# Fitting an antibody to a lipoyl-binding domain

A surface that mixes exposed hydrocarbon, backbone polar groups and charges of both signs poses an awkward chemical problem. A binder must cover the nonpolar parts while supplying a partner for each polar group it takes out of water. Here that surface belongs to a lipoyl-binding domain-containing protein from Desulfobulbaceae, and the binder is an antibody Fv.

Target sequence: MITVNNQTYNVTVALADGSQVPTAGGITVAPAAAAAPEKEGTDVDAPTPGNIIKILVDVGENVVVNQPLVVMEAMKMESEVNAPCAGKILAIHVGAGDAVQASESLLTIG

Starting heavy and light chains: VH: QVQLQQSGAELVKPGASVKLSCKASGYTFTTYNMYWVKQRPGQGLEWIGEILPNKGKANFNEKFKSKATLTVDKSSSTAYMQLSSLTSEDSAVYYCTRGPTHRYWGQGTLVTVSA VL: DIQMTQSPASLSVSVGETVTITCRASENVLIYLAWYQQKQGKSPQLLVYAASNLADGVPSRFSGSGSGTQYSLKINSLQSEDFGSYYCQHYLRDPLTFGGGTKLEIK

Predicted starting complex, target first:
């Protein structure tokens, strides 16, 4: 389960079955304490498996929509992964030289 | 605090080699490329090359490819640049700086090549 | 290689004036252009990154603008501490290159 925009801990929790059955007189929230970190912003995910060639931004920088953020190589072709939204770079999860899988989060914009 | 601490000034003879160091602290050394920049007295800035500390891979300005060798020691968070076959044209201040946005620079190392 | 042409090479101006320094790239650098200030005997200091973003701690009298191949650094209401050398630099791809610099002298 993802904590959405600071307000999403619904509930409990698990996308799969979710599953906490409320009891009479109370709601029990499992300590999903290992709970997903509180997460603000939008992940920028790898569109394909590949290798990170260059990271063009640092944590704390402001970016605009479509700004190139990362250069990847996949299938011997370099391509840019662009910002899907404007915002501030909150975290960078990869480094140059890393191999990544499709849908792996490369960085987070807030 | 991010800090880049460079080694001290060098006075060397033509034809020799010198190895400069740049010790990084205050951040995860392997997640940012280290860049090296040359500045001759009274002149502008030239990019020498960069090294990715995690892989040890270096990319160079073609002008410096036969002059400079870049290495890292991940256990000490230290980047190194060796300059070989020194001539008077290599007399300069050499900076290390963290990329891709160069917010942090070392204090520079003066290399003087003198007969 | 992407070449950076910076102008003017030097300026002598009075406190309180407004200064504009320009930088032309030989190719589109996609806003990946930075400006640095360097005082004599010191390391360069980042002023602007990504063409228009002010680095932390830089006074608001500094501003960057531009896109594509044309970029500018503007200093409004010049202060005596602004003297020194200024450099532009692209960081889109290797090799990174710097402009030739602008020496700013205060009258």
């Amino acid at each position: 389960m993802i904590t959405v925009n600071n307000q999403t801990y619904n509930v409990t929790v698990a996308l799969a079955d979710g599953s906490q059955v409320p009891t009479a007189g109370g709601i029990t929230v499992a300590p999903a304490a290992a709970a997903a970190p509180e997460k603000e912003g939008t992940d920028v995910d790898a569109p394909t498996p590949g290798n990170i060639i260059k990271i063009l931004v640092d944590v704390g920088e402001n970016v605009v929509v479509n700004q190139p953020l990362v250069v990847m190589e996949a299938m011997k072709m370099e391509s840019e992964v662009n910002a899907p939204c404007a915002g501030k770079i909150l975290a960078i999860h990869v480094g140059a030289g890393d191999a990544v899988q499709a849908s792996e989060s490369l960085l987070t914009i807030g | 605090q991010v800090q880049l601490q460079q080694s001290g000034a060098e006075l060397v003879k033509p034809g020799a080699s010198v190895k400069l160091s740049c010790k990084a602290s205050g951040y995860t050394f392997t997640t940012y490329n280290m860049y090296w920049v040359k500045q001759r007295p009274g002149q502008g800035l030239e990019w020498i090359g960069e090294i990715l500390p995690n892989k040890g891979k270096a990319n160079f300005n073609e002008k410096f490819k036969s002059k400079a060798t870049l290495t890292v020691d991940k256990s000490s968070s230290t980047a190194y640049m060796q300059l070989s076959s020194l001539t008077s044209e290599d007399s300069a201040v050499y900076y290390c700086t963290r990329g891709p946005t160069h917010r942090y620079w070392g204090q520079g190392t003066l290399v003087t090549v003198s007969a | 290689d992407i070449q950076m042409t910076q102008s003017p090479a030097s300026l002598s101006v009075s406190v309180g004036e407004t200064v504009t320094i320009t930088c032309r790239a030989s190719e589109n650098v996609l806003i990946y252009l930075a400006w640095y200030q360097q005082k004599q005997g010191k390391s360069p200091q980042l002023l602007v990154y990504a063409a228009s973003n002010l680095a932390d701690g830089v006074p608001s009298r500094f501003s960057g603008s531009g896109s594509g191949t044309q970029y500018s650094l503007k200093i409004n209401s010049l202060q005596s501490e602004d003297f020194g050398s200024y450099y532009c630099q692209h960081y889109l791809r290797d090799p990174l290159t710097f402009g030739g610099g602008t020496k700013l002298e205060i009258k």

Structures and binding changes alike are computed predictions of each variant's interface, not measurements. Numbering runs sequentially along each chain rather than following an antibody convention. Binder residues are labelled heavy or light, and residues with neither label belong to the target. Each variant is built on and compared with the reference, the best design so far.

At the start, heavy CDR3 lies over the target stretch from I55 to D58 and reaches E61, while heavy CDR2 meets A96 and G97. Light CDR1 covers L56, Q67 and P68. Target K54 is held by heavy Y35 and light D94.

## Heavy CDR3 at the acidic edge

The first change, heavy T101V, replaces a hydroxyl that hydrogen bonds to target E61 with a methyl group. As a result, predicted affinity is neither gained nor lost, and the starting design remains the reference.

The valine only grazes L56, and the binder shifts. Heavy T31 and heavy Y32 find hydrogen bonds to the target backbone, while heavy Y35 loses its bond to K54. These gains and losses may offset one another.

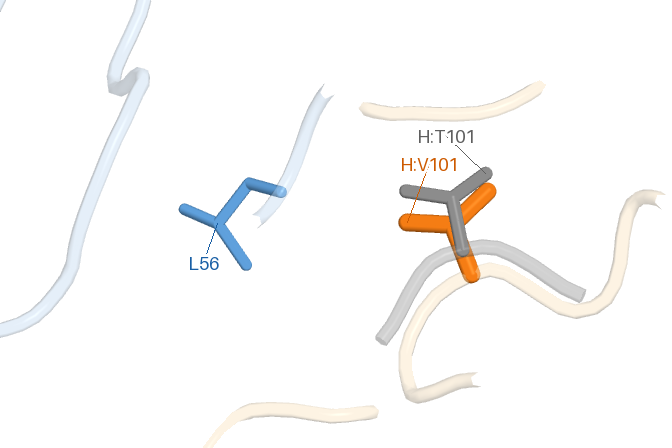
Heavy T101V near target L56, with the old binder laid onto the new pose, the old side chain in gray, the new one in orange and the target residue in blue. In every panel, a dashed line is a polar contact in that particular model; the text counts only contacts that most of the models share.

## The light chain around L56, Q67 and P68

Light I31 rests against target Q67, and light I31F puts an aromatic ring in its place. Following this change, modelled affinity decreases relative to the reference. No reliable pose emerges, so it is only a guess that the ring fits this spot less well than a branched aliphatic group.

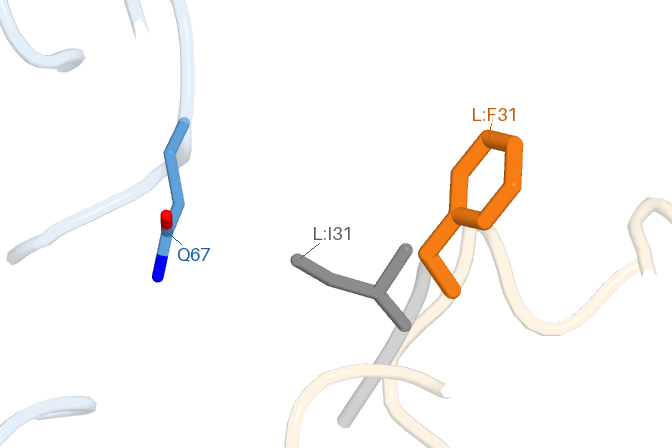
Light I31F beside target Q67.

Light Y32K replaces a tyrosine that lies against L56 and P68 and hydrogen bonds to Q67 and the P68 backbone. Swap in the lysine and the design ends up a weaker binder in the prediction. Its placement on the target is uncertain, but a charged group is plausibly a poor neighbor for leucine and proline.

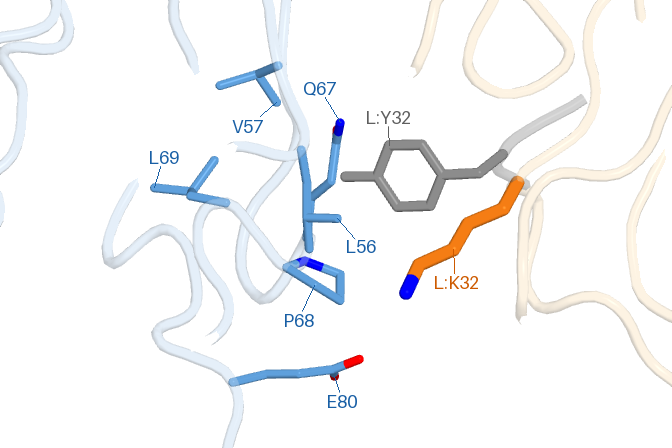
Light Y32K with target L56, V57, Q67, P68, L69 and E80.

In light CDR3, light Y91W enlarges a ring that only brushes K54 and L56. Predicted affinity is lost as a result. There is no dependable structure to explain why, although the larger ring may crowd neighboring loops.

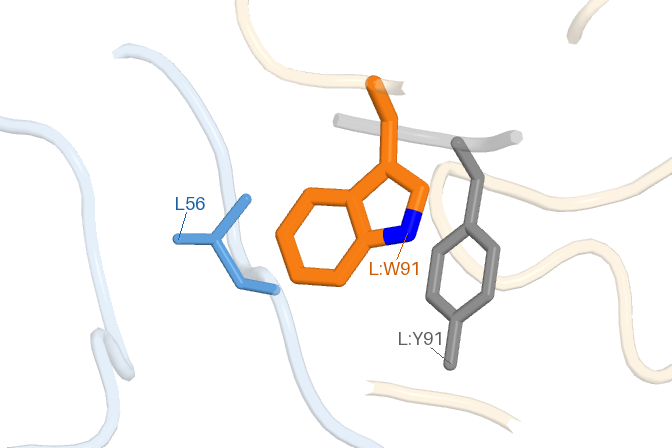
Light Y91W near target L56.

Light L92 also makes only glancing contact with K54 and L56, and light L92D turns it into an acid. Computed affinity decreases, and the reference stays unchanged. The binding geometry is unresolved, so the cause is unclear; a nearby target lysine does not guarantee that a new carboxylate will pay off.

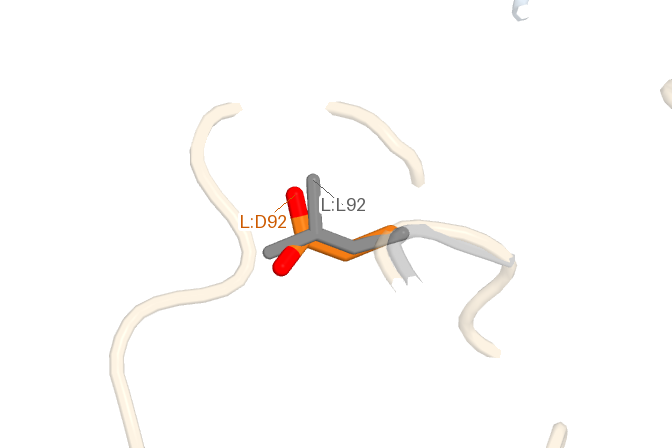
Light L92D laid onto the earlier design's pose, with no target residue close enough to draw.

Light Y32L returns to the tyrosine that covers L56 and P68 and bonds to Q67 and the P68 backbone. With leucine swapped in, the design is predicted to be a far stronger binder, and it becomes the reference.

The leucine sits against Q67 and P68, and the whole binder resettles. Heavy T31 gains a backbone hydrogen bond with A96, heavy Y32 bonds to D58, and light Y49 bonds to the N62 backbone. Meanwhile, heavy Y35 releases K54, and heavy P100 leaves V57 and D58. A compact nonpolar residue probably permits a better overall seating while still covering the patch, a role for which lysine is poorly suited.

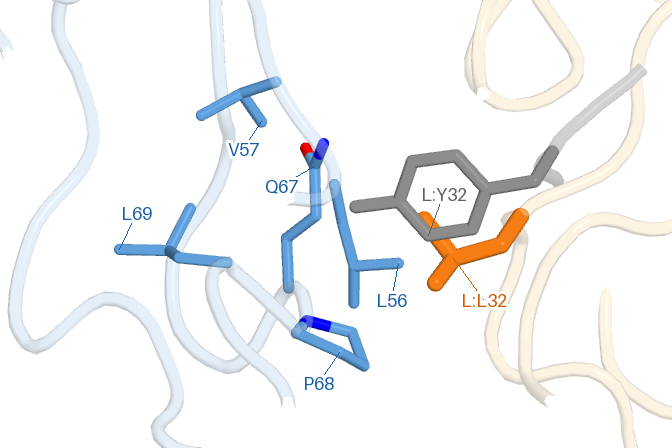
Light Y32L with target L56, V57, Q67, P68 and L69.

## The central strand and the loops to either side

Heavy P100G removes the proline ring that now contacts I55 and L56. As a result, affinity is gained in the prediction, and the glycine is carried forward alongside light L32.

Heavy G100 forms a backbone-to-backbone hydrogen bond with I55. Proline has no amide hydrogen and restricts the chain, whereas glycine can donate a hydrogen bond and approach a strand closely, which likely explains the gain. Heavy Y35 recovers K54, heavy Y32 bonds to the V57 backbone, and light L32 reaches L56. In exchange, a salt bridge from heavy E50 to K54 disappears, as does the packing of heavy R103 against E61.

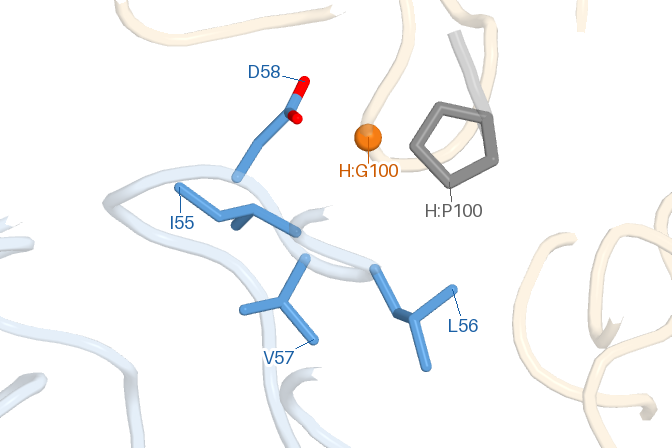
Heavy P100G with target I55, L56, V57 and D58.

Heavy N54K places a positive charge where asparagine skims A96, G97 and D98. Expected affinity is maintained, and the change is not kept. The lysine does form a salt bridge with D98, but perhaps the costs of shedding water and ordering a flexible side chain cancel the attraction.

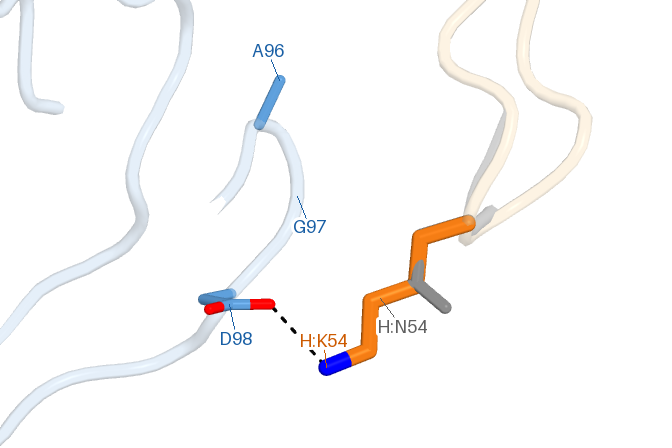
Heavy N54K with target A96, G97 and D98.

Light V29I adds one carbon to a residue with no consistent target contact. The variant is predicted to bind much like the reference, so valine stays. Isoleucine makes no lasting contact either, which probably explains the indifference.

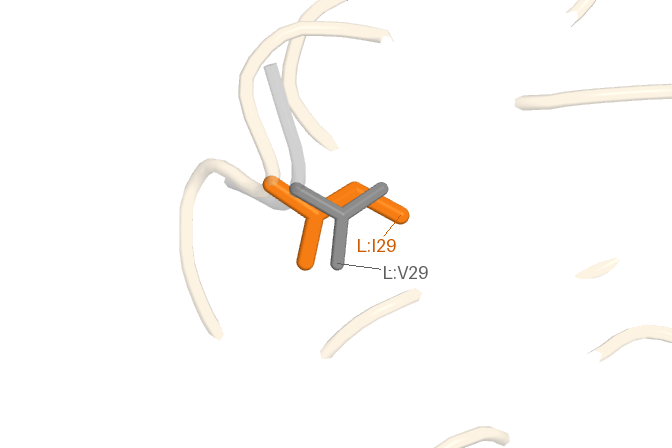
Light V29I, with no target residue near enough to be shown.

Heavy G100K adds a long, charged side chain to the residue whose backbone pairs with I55. As a result, a great deal of predicted affinity is lost.

The lysine lies against L56 and its backbone bonds to D58, but its charge sits close to target K54. The pose moves, and the backbone pairings with I55 and A96 both disappear. Repulsion and added bulk probably both contribute.

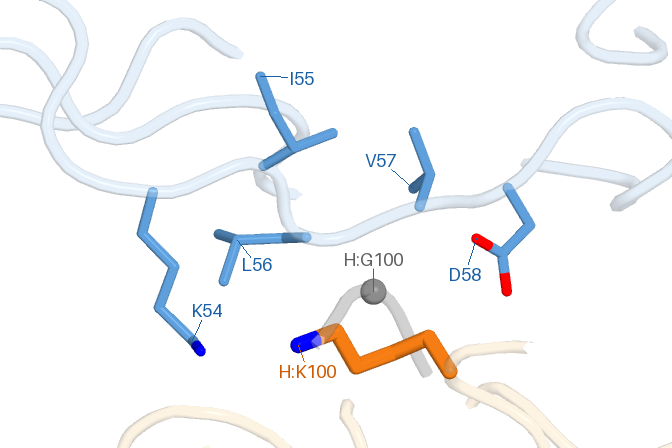
Heavy G100K with target K54, I55, L56, V57 and D58.

Heavy T101N exchanges the threonine, which touches and hydrogen bonds to E61, for another polar residue. Modelled affinity decreases sharply, and no trustworthy pose is found. Valine is tolerated here, though on the starting design, so a compact side chain branched at its first carbon may matter more than the ability to hydrogen bond.

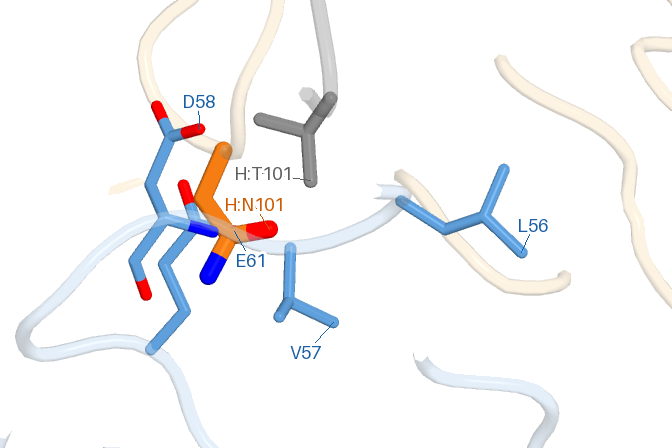
Heavy T101N laid onto the earlier design's pose, with target L56, V57, D58 and E61.

## Heavy CDR2 over A96

Heavy L52 leans on target A96, and heavy L52M gives it a longer, unbranched side chain. Swap in methionine and the design ends up a stronger predicted binder, becoming the new reference. The methionine keeps A96 and also reaches I53 and G97. Its flexibility likely lets it spread over more surface without burying a charge.

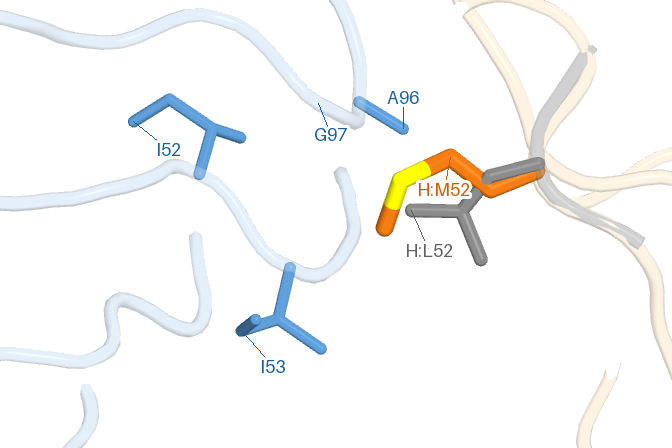
Heavy L52M with target I52, I53, A96 and G97.

## Around the charges of K54 and D58

Light D94Q substitutes a neutral amide for the carboxylate that forms a salt bridge with target K54. The result is a large loss of computed affinity. The variant cannot be placed with confidence, but the simplest inference is that this charge pair anchors the light chain and an amide cannot stand in for it.

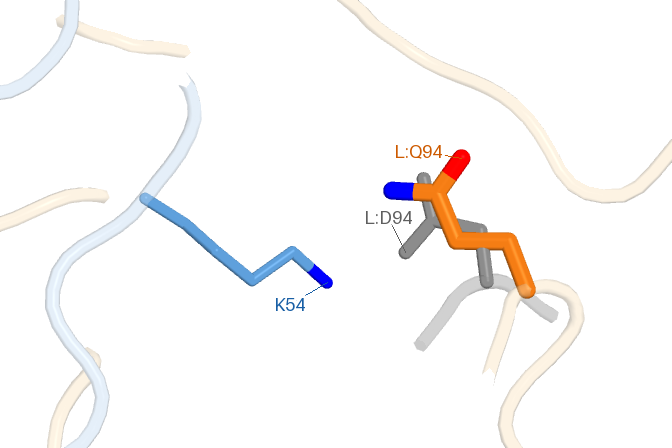
Light D94Q laid onto the earlier design's pose, with target K54.

Heavy G100F puts a large, uncharged ring on the residue that pairs with the I55 backbone. Against the reference, predicted affinity decreases steeply.

The ring contacts K54 and L56, but the I55 bond is gone. So are the bonds from heavy N33 to the I53 backbone and from heavy Y35 to K54, along with the contact between light L32 and L56. Since proline, lysine and phenylalanine all trail glycine, close backbone approach appears to be worth more here than side-chain packing.

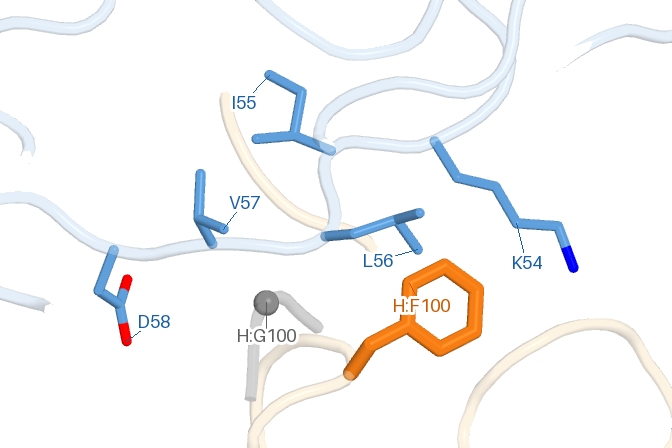
Heavy G100F with target K54, I55, L56, V57 and D58.

Heavy R98N shortens and neutralizes a residue that forms a salt bridge with target D58. With asparagine in place, the design is expected to be a weaker binder, and arginine is retained.

The asparagine has no stable contact with the target. The heavy G100 backbone switches from I55 to D58, heavy Y35 loses K54, and light L32 loses L56. The salt bridge may therefore help align the loop as well as supply attraction.

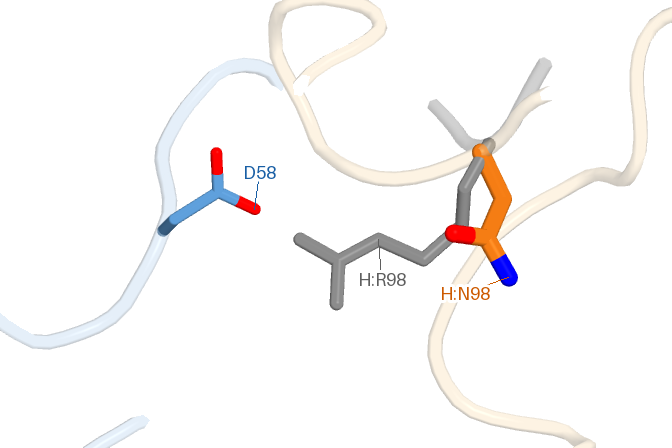
Heavy R98N with target D58.

## What the target wants from a binder

The best design overall carries light Y32L and heavy L52M/P100G. It is predicted to bind far better than the start, with a confidently modelled interface.

Final heavy and light chains: VH: QVQLQQSGAELVKPGASVKLSCKASGYTFTTYNMYWVKQRPGQGLEWIGEIMPNKGKANFNEKFKSKATLTVDKSSSTAYMQLSSLTSEDSAVYYCTRGGTHRYWGQGTLVTVSA VL: DIQMTQSPASLSVSVGETVTITCRASENVLILLAWYQQKQGKSPQLLVYAASNLADGVPSRFSGSGSGTQYSLKINSLQSEDFGSYYCQHYLRDPLTFGGGTKLEIK

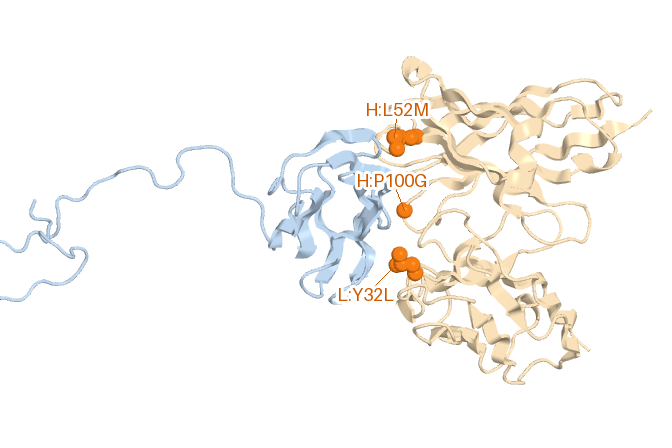
The final complex, with the target in pale blue, the binder in pale orange and the side chains that differ from the start as orange spheres.

The predictions favor a binder that lies close against the target's backbone. Glycine at heavy 100 pairs with I55, supported by bonds from heavy T31, heavy Y32 and heavy N33 to the backbones of A96, V57 and I53. On the flanks, they favor nonpolar side chains of moderate size: leucine at light 32 over L56 and P68, isoleucine at light 31 against Q67, and methionine at heavy 52 across I53, A96 and G97.

They also favor keeping two charge pairs, light D94 with K54 and heavy R98 with D58, whereas an extra pair with D98 brings no clear benefit. Heavy 101 appears to suit a small branched residue, and its threonine bonds to D58 in the final model. The changes that the predictions disfavor are bulk at heavy 100, asparagine at heavy 101, larger aromatic side chains at light 31 and light 91, lysine at light 32 and aspartate at light 92.